The binder covered a largely hydrophobic surface, interspersed with acidic side chains, where a helix, several strands and neighbouring loops meet on a bacterial DUF695 domain-containing protein. All structures and rankings described here came from computation, and no affinity was measured.

Target sequence: MSYDLMVFIPEAAPQTPAAFQAWYHAQTEWTEGHTYDDPAITAPALRAWLVEMRQTFPDLNGDEATGDNDYETDYSIGCVVIYAAFSWSLATEALETVLRLAQKHQVGVFDPSFEANTILLPADGTMHPLPAVPPPQAQKKPWWKVW

Starting minibinder, 94 residues: MSYEELDEAYDELAVERNAIREEVKREKRRSRGGRSEAYVERKAAVLEEFEDVLRYWRRLLIYYHHSENKEKILASAEELAARAEELLAELKAF

This is the structural model for those sequences.
């Protein structure tokens, strides 16, 4: 089982959590009609992210891959997303590297395994969460809240 | 606990984890096919749970800087810290 993170072009993604979830599922059906292994097809920001990412986490499907290096990572490269499957033994370093380079290259990060499926967008020199729809407030019924 | 206290506690336990990891490696080499093999395997299983707890704890600390609900992150990390201390005590009792 892998630790999966997805990076994405923020402008291509929906701006609400529910719509983002539907979009994520559609993106991961892998229906773009190519092999998902060619960096030339992805957006420039994602390609720049990938070039730097591979310096630490080489492409498992690359020509120099040995299969014996836990850092070798399975990247699925779409037009507006890259889905990366990391070894759990390297999850901490992977997450730190993904977030740092995502802020640098101004791409979003989605972690489907952490709490309420964390969605982060680049802003203000860091990564900010997409606001979740607040759960309905568990509150005593005030008389003025009859609607 | 504050973020800084949890971060420091994590670092201290990571040092303990590293030492125990090397200890278990040595014990496995010495016990191969021997009378203590089952004992060392039980210790290795507890070590793996300790590793899992520390990995989740570290992810909480990373996401702390990106969370809308930092108090929830810290509360979860405190629970993992308590569990990690239990596992460390168990590992030291072997």
């Amino acid at each position: 089982m892998s630790y999966d993170l997805m990076v994405f072009i923020p402008e291509a993604a929906p701006q609400t959590p529910a719509a983002f979830q539907a979009w994520y599922h559609a993106q991961t059906e892998w229906t773009e009609g190519h092999t998902y292994d060619d960096p030339a097809i992805t957006a420039p920001a994602l390609r720049a992210w990938l070039v730097e990412m591979r310096q630490t986490f080489p492409d498992l499907n690359g020509d120099e891959a040995t299969g014996d290096n836990d850092y070798e990572t399975d990247y699925s490269i779409g037009c507006v997303v890259i889905y990366a499957a990391f070894s759990w033994s390297l999850a901490t370093e992977a997450l730190e590297t993904v977030l740092r380079l995502a802020q640098k290259h101004q791409v979003g990060v989605f972690d489907p395994s952490f709490e309420a499926n964390t969605i982060l967008l680049p802003a203000d020199g860091t990564m900010h969460p997409l606001p979740a729809v607040p759960p309905p407030q568990a509150q005593k019924k005030p008389w003025w809240k009859v609607w | 606990m504050s973020y800084e206290e949890l971060d420091e506690a994590y670092d201290e336990l990571a040092v303990e984890r590293n030492a125990i990891r090397e200890e278990v490696k040595r014990e496995k080499r010495r016990s191969r096919g021997g009378r203590s093999e089952a004992y060392v395997e039980r210790k290795a299983a507890v070590l793996e749970e300790f590793e899992d707890v520390l990995r989740y704890w570290r992810r909480l600390l990373i996401y702390y800087h990106h969370s809308e609900n930092k108090e929830k992150i810290l509360a979860s990390a405190e629970e993992l810290a308590a569990r990690a201390e239990e596992l460390l005590a168990e590992l030291k009792a072997f």

In the starting model, the binder made contact through its second helix. Binder R59, I62 and Y63 surrounded target L95, while binder Y56, R59, L60 and Y63 met target F114. Binder R58 and R59 formed salt bridges with target E96 and D111, respectively. Each candidate was made by editing the parent sequence, the highest-ranked binder up to that point.

## Candidate 1: E68->T/S76->D

The edits E68->T/S76->D increased predicted affinity. In a binder loop, E68 had rested against target P129, which the shorter threonine only grazed. On the third helix, S76 had lacked a stable partner, and the aspartate lay near the like charge of target E115. Neither local change explains the gain. It may have come from new contacts with the target's C-terminal tail: binder D52 with target W143, binder Y56 with target W144, and a salt bridge from binder E79 to target K145. The edits were not tested separately, and both were carried forward.

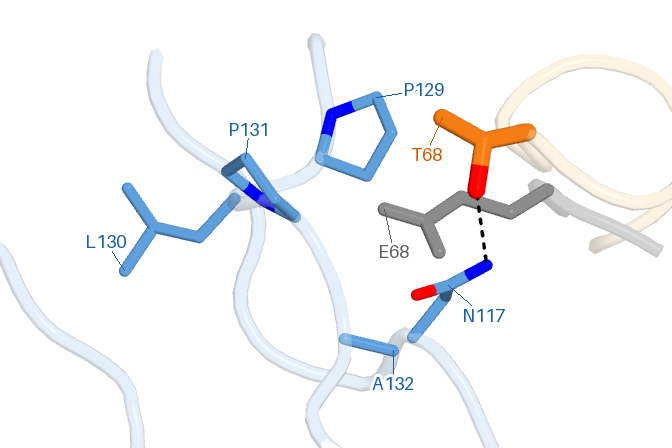
E68->T, with the old side chain in gray, the new one in orange, and target N117, P129, L130, P131 and A132 in blue. In every panel, a dashed line is a polar contact in that particular model; a bond that most other predictions lack is treated as absent in the text.

## Candidate 2: Y63->V/E79->Q

With Y63->V/E79->Q, the binder ranked far lower than the parent sequence. Y63 had lain against target L95, F114 and L120 and hydrogen-bonded to target D111, while E79 had paired with target K145. Valine lacks the ring and hydroxyl, and glutamine lacks the charge. No reliable binding pose emerged, and either loss could have contributed.

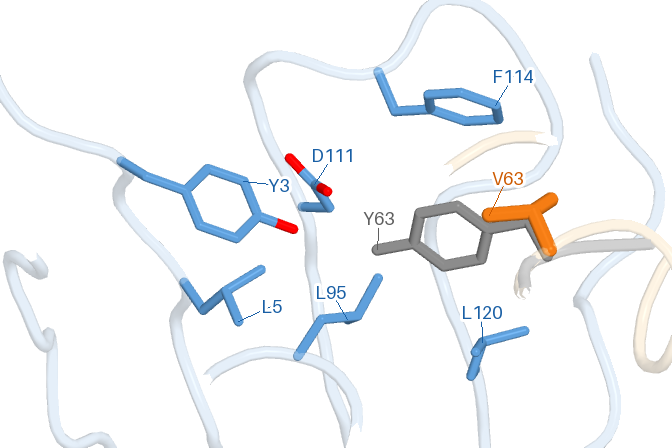
Y63->V overlaid on the parent pose, near target L95, D111, F114 and L120.

## Candidate 3: H66->R

H66->R decreased predicted affinity sharply. The histidine, near the end of the second helix, had contacted target L120 and M127 and formed a hydrogen bond to the backbone of the latter. The variant could not be placed with confidence. A long, charged arginine probably suited this nonpolar strand surface poorly.

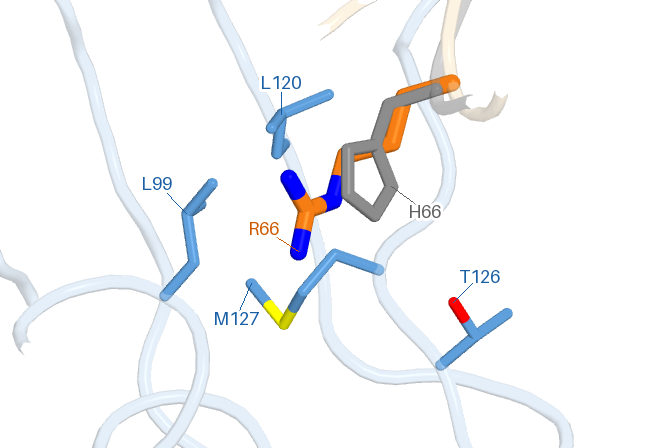
H66->R superimposed on the parent pose, with target L99, L120, T126 and M127.

## Candidate 4: H66->I

The H66->I candidate ranked lower. Isoleucine preserved the contact with target L120 but lost both the packing and the backbone hydrogen bond at target M127. Hydrophobic bulk thus appeared to replace only part of what histidine supplied.

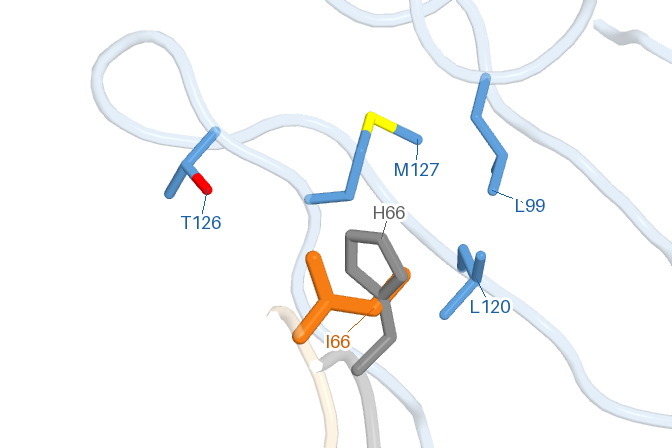
H66->I beside target L99, L120, T126 and M127.

## Candidate 5: H66->D

H66->D brought a large decrease in predicted affinity, and no dependable pose was obtained. Aspartate would set a negative charge beside target L120 and M127 while offering them little nonpolar surface. Together, the three replacements suggested that this site favored histidine's combination of a flat ring and a hydrogen-bonding nitrogen.

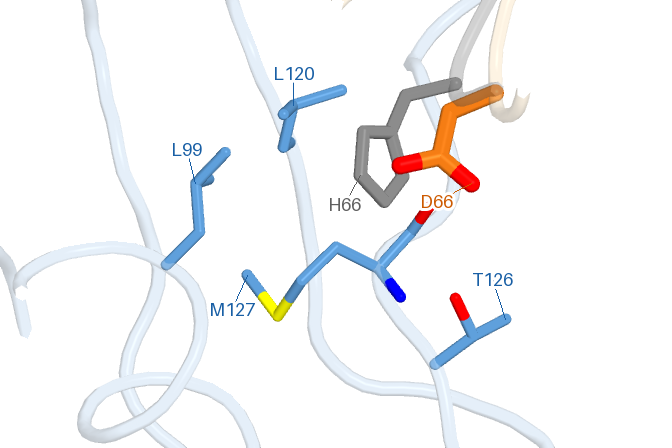
H66->D placed on the parent pose, next to target L99, L120, T126 and M127.

## Candidate 6: L80->V/R83->E

The pair L80->V/R83->E ranked far lower. On the binder's third helix, L80 had leaned on target W144 and R83 on target W147. Shorter side chains may have failed to reach these rings, and glutamate cannot offer the attraction that a cation has for an aromatic face. The modelled placement was uncertain, and the two effects could not be separated.

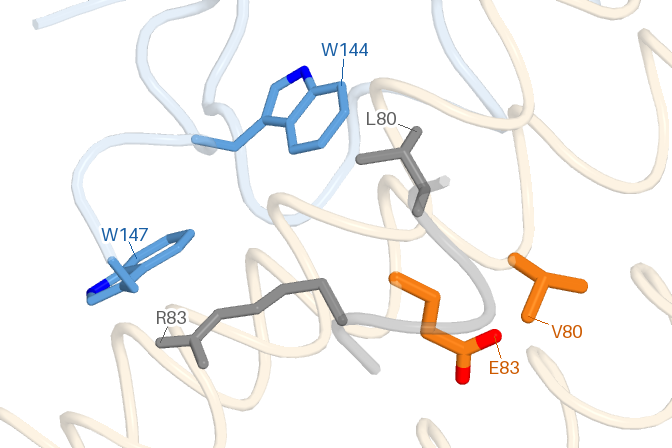
L80->V/R83->E overlaid on the parent pose, with target W144 and W147.

## Candidate 7: E79->W

Predicted affinity was essentially unchanged by E79->W. The salt bridge to target K145 gave way to packing against target W144 and K145, apparently an even exchange. The parent sequence kept its glutamate.

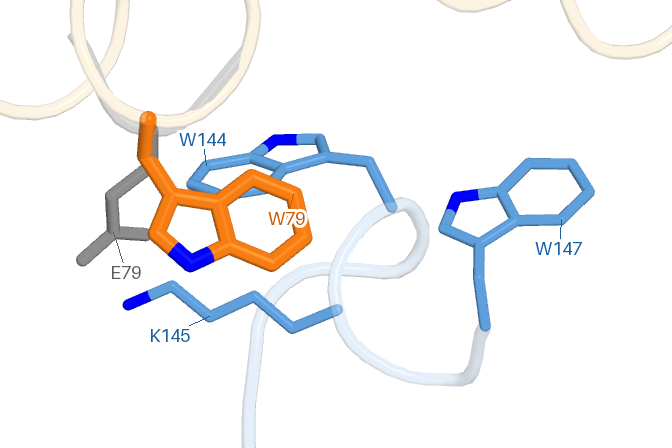
E79->W alongside target W144, K145 and W147.

## Candidate 8: E49->W

After E49->W, predicted affinity decreased greatly. E49, on the second helix, had both touched and hydrogen-bonded to target W147. Tryptophan removed the carboxylate and added considerable bulk, which may have disturbed that part of the target's tail, although no trustworthy pose was available to show it.

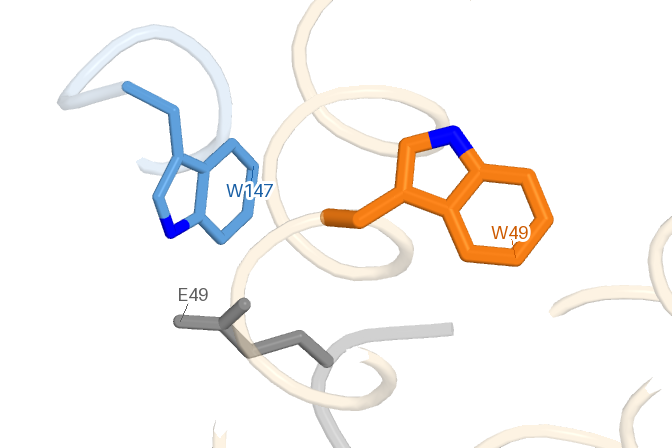
E49->W superimposed on the parent pose, near target W147.

## Candidate 9: E49->R

E49->R ranked far below the parent sequence. Arginine made no lasting contact with the target, and the binder shifted. Binder Y56 gained a hydrogen bond to target E115, and binder Y63 and H66 reached target L99. However, binder D52 left target W143, and binder R58 lost target T92 and E96. Neither arginine nor tryptophan can accept a hydrogen bond as glutamate does, a plausible common cause of the two results at this position.

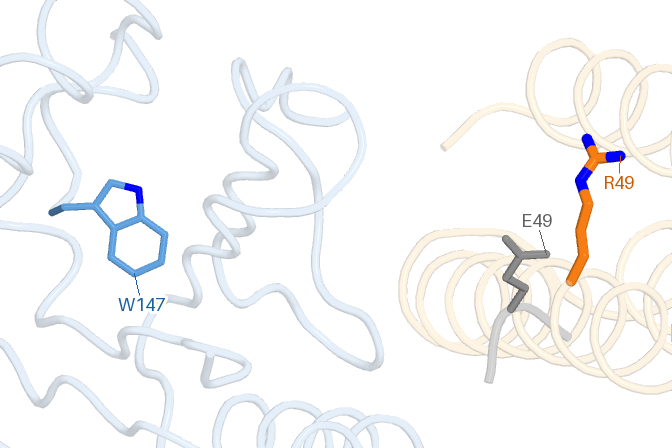
E49->R shown with target W147.

## Candidate 10: Y63->K

The edit Y63->K strongly decreased predicted affinity. Lysine could in principle have paired with target D111, but the complex was not modelled with confidence. A complementary charge seemed a poor substitute for an aromatic ring among target L95, F114 and L120.

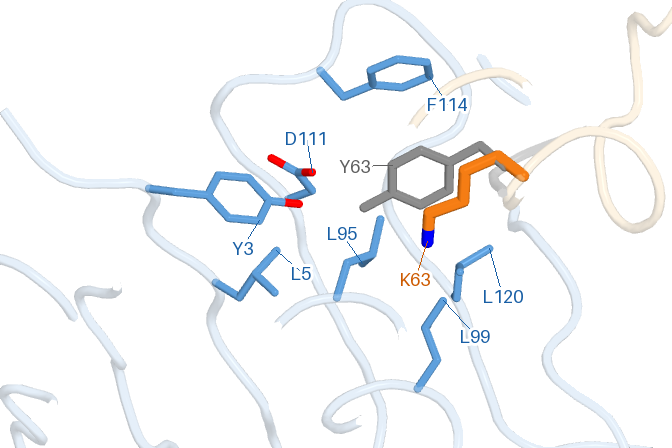
Y63->K laid onto the parent pose, among target residues including L95, D111, F114 and L120.

## Candidate 11: Y63->A

With Y63->A, the design ranked much lower. The binder adopted a different pose, in which the alanine only brushed target T28. Removing the ring and its hydrogen bond to target D111 apparently cost the binder an anchor, consistent with the valine and lysine candidates.

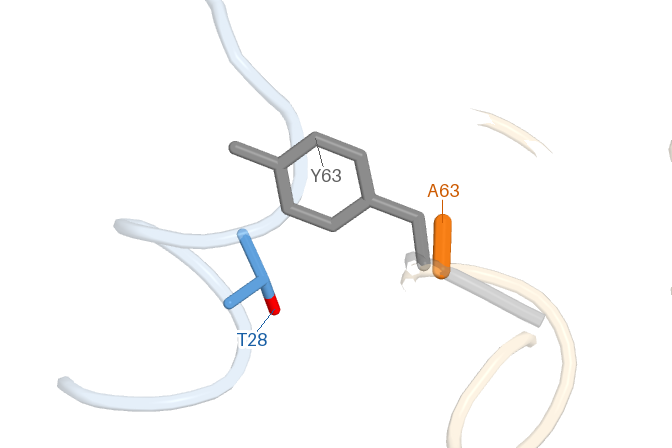
Y63->A near target T28, with the parent binder laid onto the new pose.

## Candidate 12: I73->M

I73->M produced a steep decrease in predicted affinity and left the pose unresolved. This third-helix isoleucine had made only marginal contact with target F114, too little to explain the size of the effect. Its branched shape may have mattered for packing within the binder.

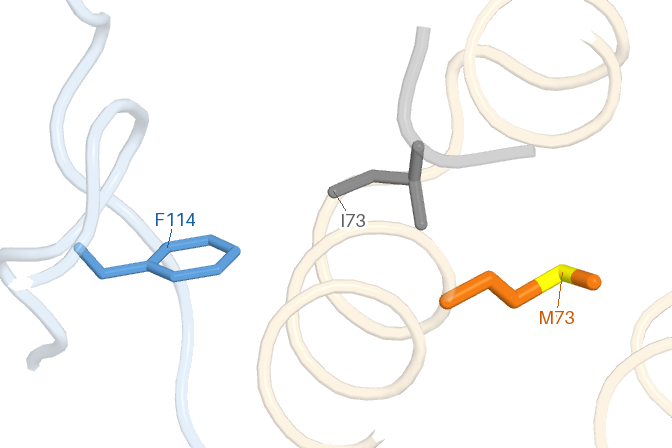
I73->M overlaid on the parent pose, beside target F114.

## Candidate 13: I62->F

The I62->F candidate ranked far lower. Isoleucine had fitted against L95 and E96 on the target helix, whereas the variant had no convincing placement. A rigid phenyl ring was probably too large for the space between the two helices.

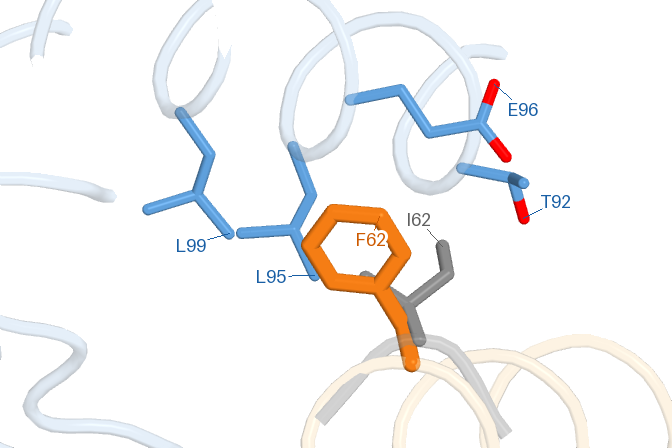
I62->F with target T92, L95, E96 and L99.

## Candidate 14: L60->G

L60->G produced a large increase in predicted affinity. Leucine had pressed against target F114, which glycine scarcely reached, and the surrounding contacts rearranged. Binder D52 exchanged target W143 for a hydrogen bond to target W88, and binder Y56 moved from target F114 to target W88. Binder R55 gained target S89, while binder R83 lost target W147.

Glycine usually destabilizes a helix, but here the removal of a side chain may have let the second helix settle better against the target loop bearing W88 and S89. The edit entered the parent sequence.

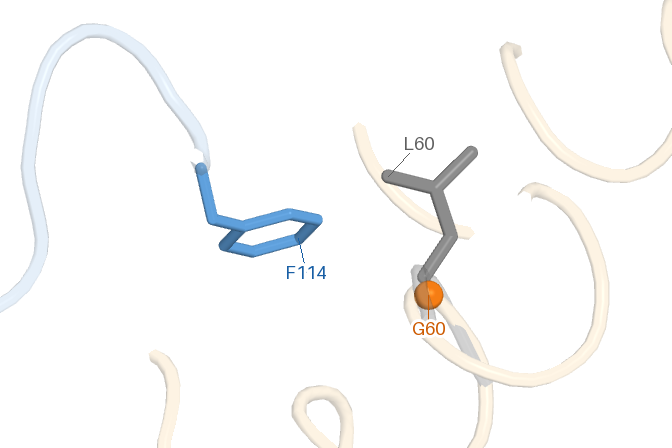
L60->G next to target F114.

## Candidate 15: R59->I

With R59->I, the binder ranked higher. Arginine had contacted target Y3, L95 and F114, with a salt bridge to target D111 and a hydrogen bond to target S113. Isoleucine gave up both polar interactions, retained the packing and added target W88 and W143. Binder R55 and I62 also gained contact with target T92. In this mostly aromatic pocket, a compact hydrophobic residue was probably worth more than a salt bridge that required stripping water from a charge. The edit was carried forward.

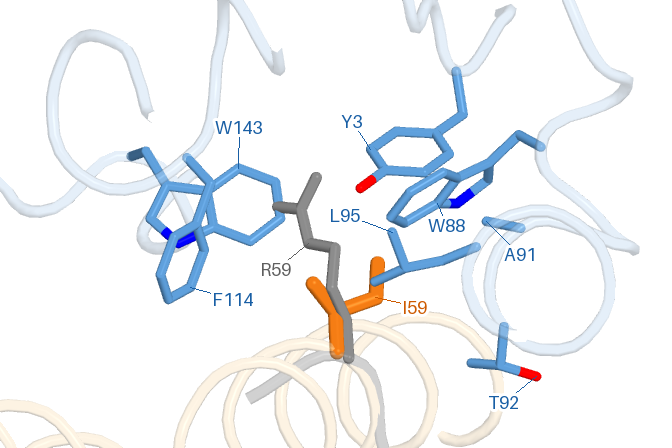
R59->I among target Y3, W88, A91, T92, L95, F114 and W143.

## Candidate 16: Y56->K

Y56->K ranked about level with the parent sequence. Lysine met target W88, W143 and W144 as tyrosine had, plausibly because its aliphatic stem and positive charge both suit tryptophan rings. Binder K72 gained a hydrogen bond to the backbone of target K141, while binder I59 lost target Y3 and binder E79 lost target W144. Tyrosine was retained.

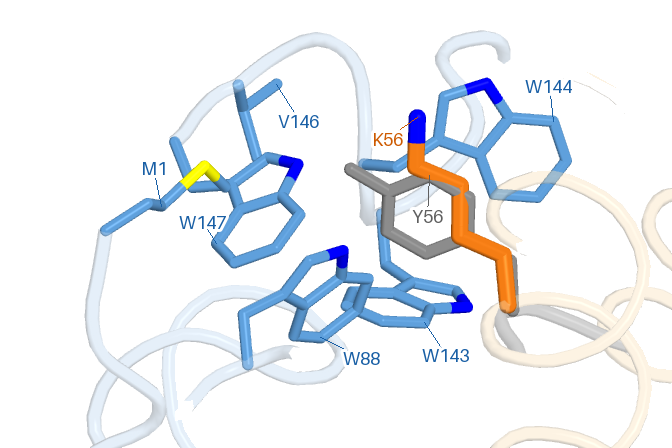
Y56->K with target residues including W88, W143, W144 and W147.

## Candidate 17: R55->L/I62->L

The edits R55->L/I62->L greatly decreased predicted affinity. R55 had hydrogen-bonded to the backbone of target W88 and S89 and reached target T92, whereas L55 merely lay against target W88 and A91. L62 kept isoleucine's partners, target T92, L95 and E96. Elsewhere, binder I59 lost target W88 and binder I73 lost target F114. The missing hydrogen bonds offer a likely explanation, but the altered branching at binder position 62 could also have contributed.

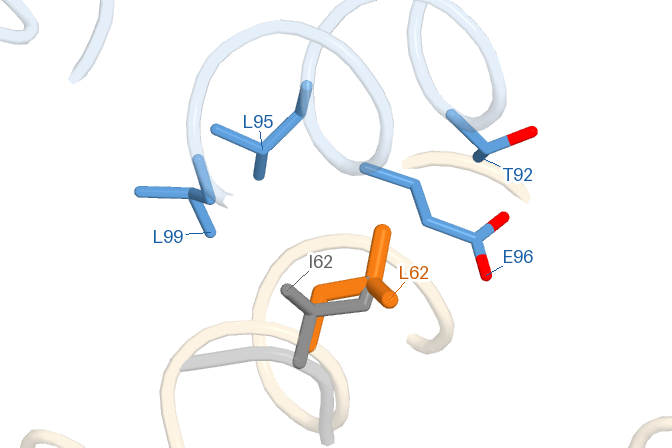
I62->L beside target T92, L95, E96 and L99.

## The highest-ranked design

Candidate 15 was the best overall and ranked far higher than the starting design. It carried E68->T/S76->D, L60->G and R59->I.

Final sequence: MSYEELDEAYDELAVERNAIREEVKREKRRSRGGRSEAYVERKAAVLEEFEDVLRYWRIGLIYYHHSTNKEKILADAEELAARAEELLAELKAF

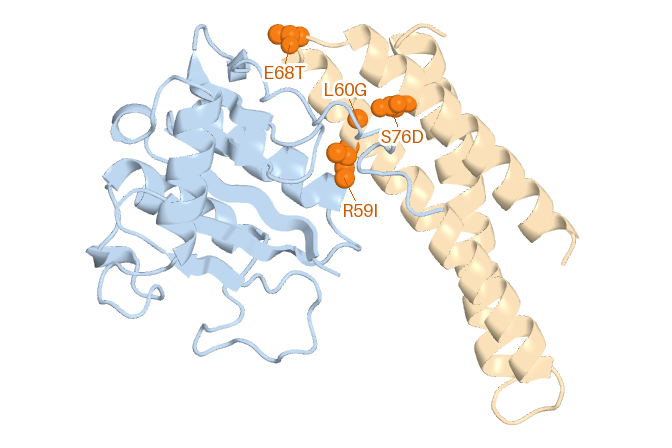
The whole final complex, with the target in pale blue, the binder in pale orange and the side chains that differ from the start as orange spheres.

## What the predictions favored

The predictions favored an interface carried by the binder's second helix. Binder position 63 called for tyrosine, with its ring among target L95, F114 and L120 and its hydroxyl at target D111. Position 66 called for histidine, which both packed and hydrogen-bonded at target M127. Isoleucine suited binder position 59 in the aromatic pocket and position 62 against the target helix, and glycine was preferred to leucine at position 60.

Around this core, the favored design kept polar side chains: binder D52 and R55 at the target's W88 loop, and binder R58 opposite target E96. Glutamate was preferred at binder position 49 when tested, although it was not among the final contacts. On the third helix, binder I73 met target F114, and binder D76, E79, L80 and R83 engaged the target's tryptophan-rich tail. Lysine at binder position 56 and tryptophan at 79 were tolerated without benefit.

The predictions argued against replacing binder Y63 or H66, enlarging I62 to phenylalanine, placing methionine at 73, or putting tryptophan or arginine at 49. They also disfavored L80->V/R83->E and R55->L/I62->L, each assessed only as a pair.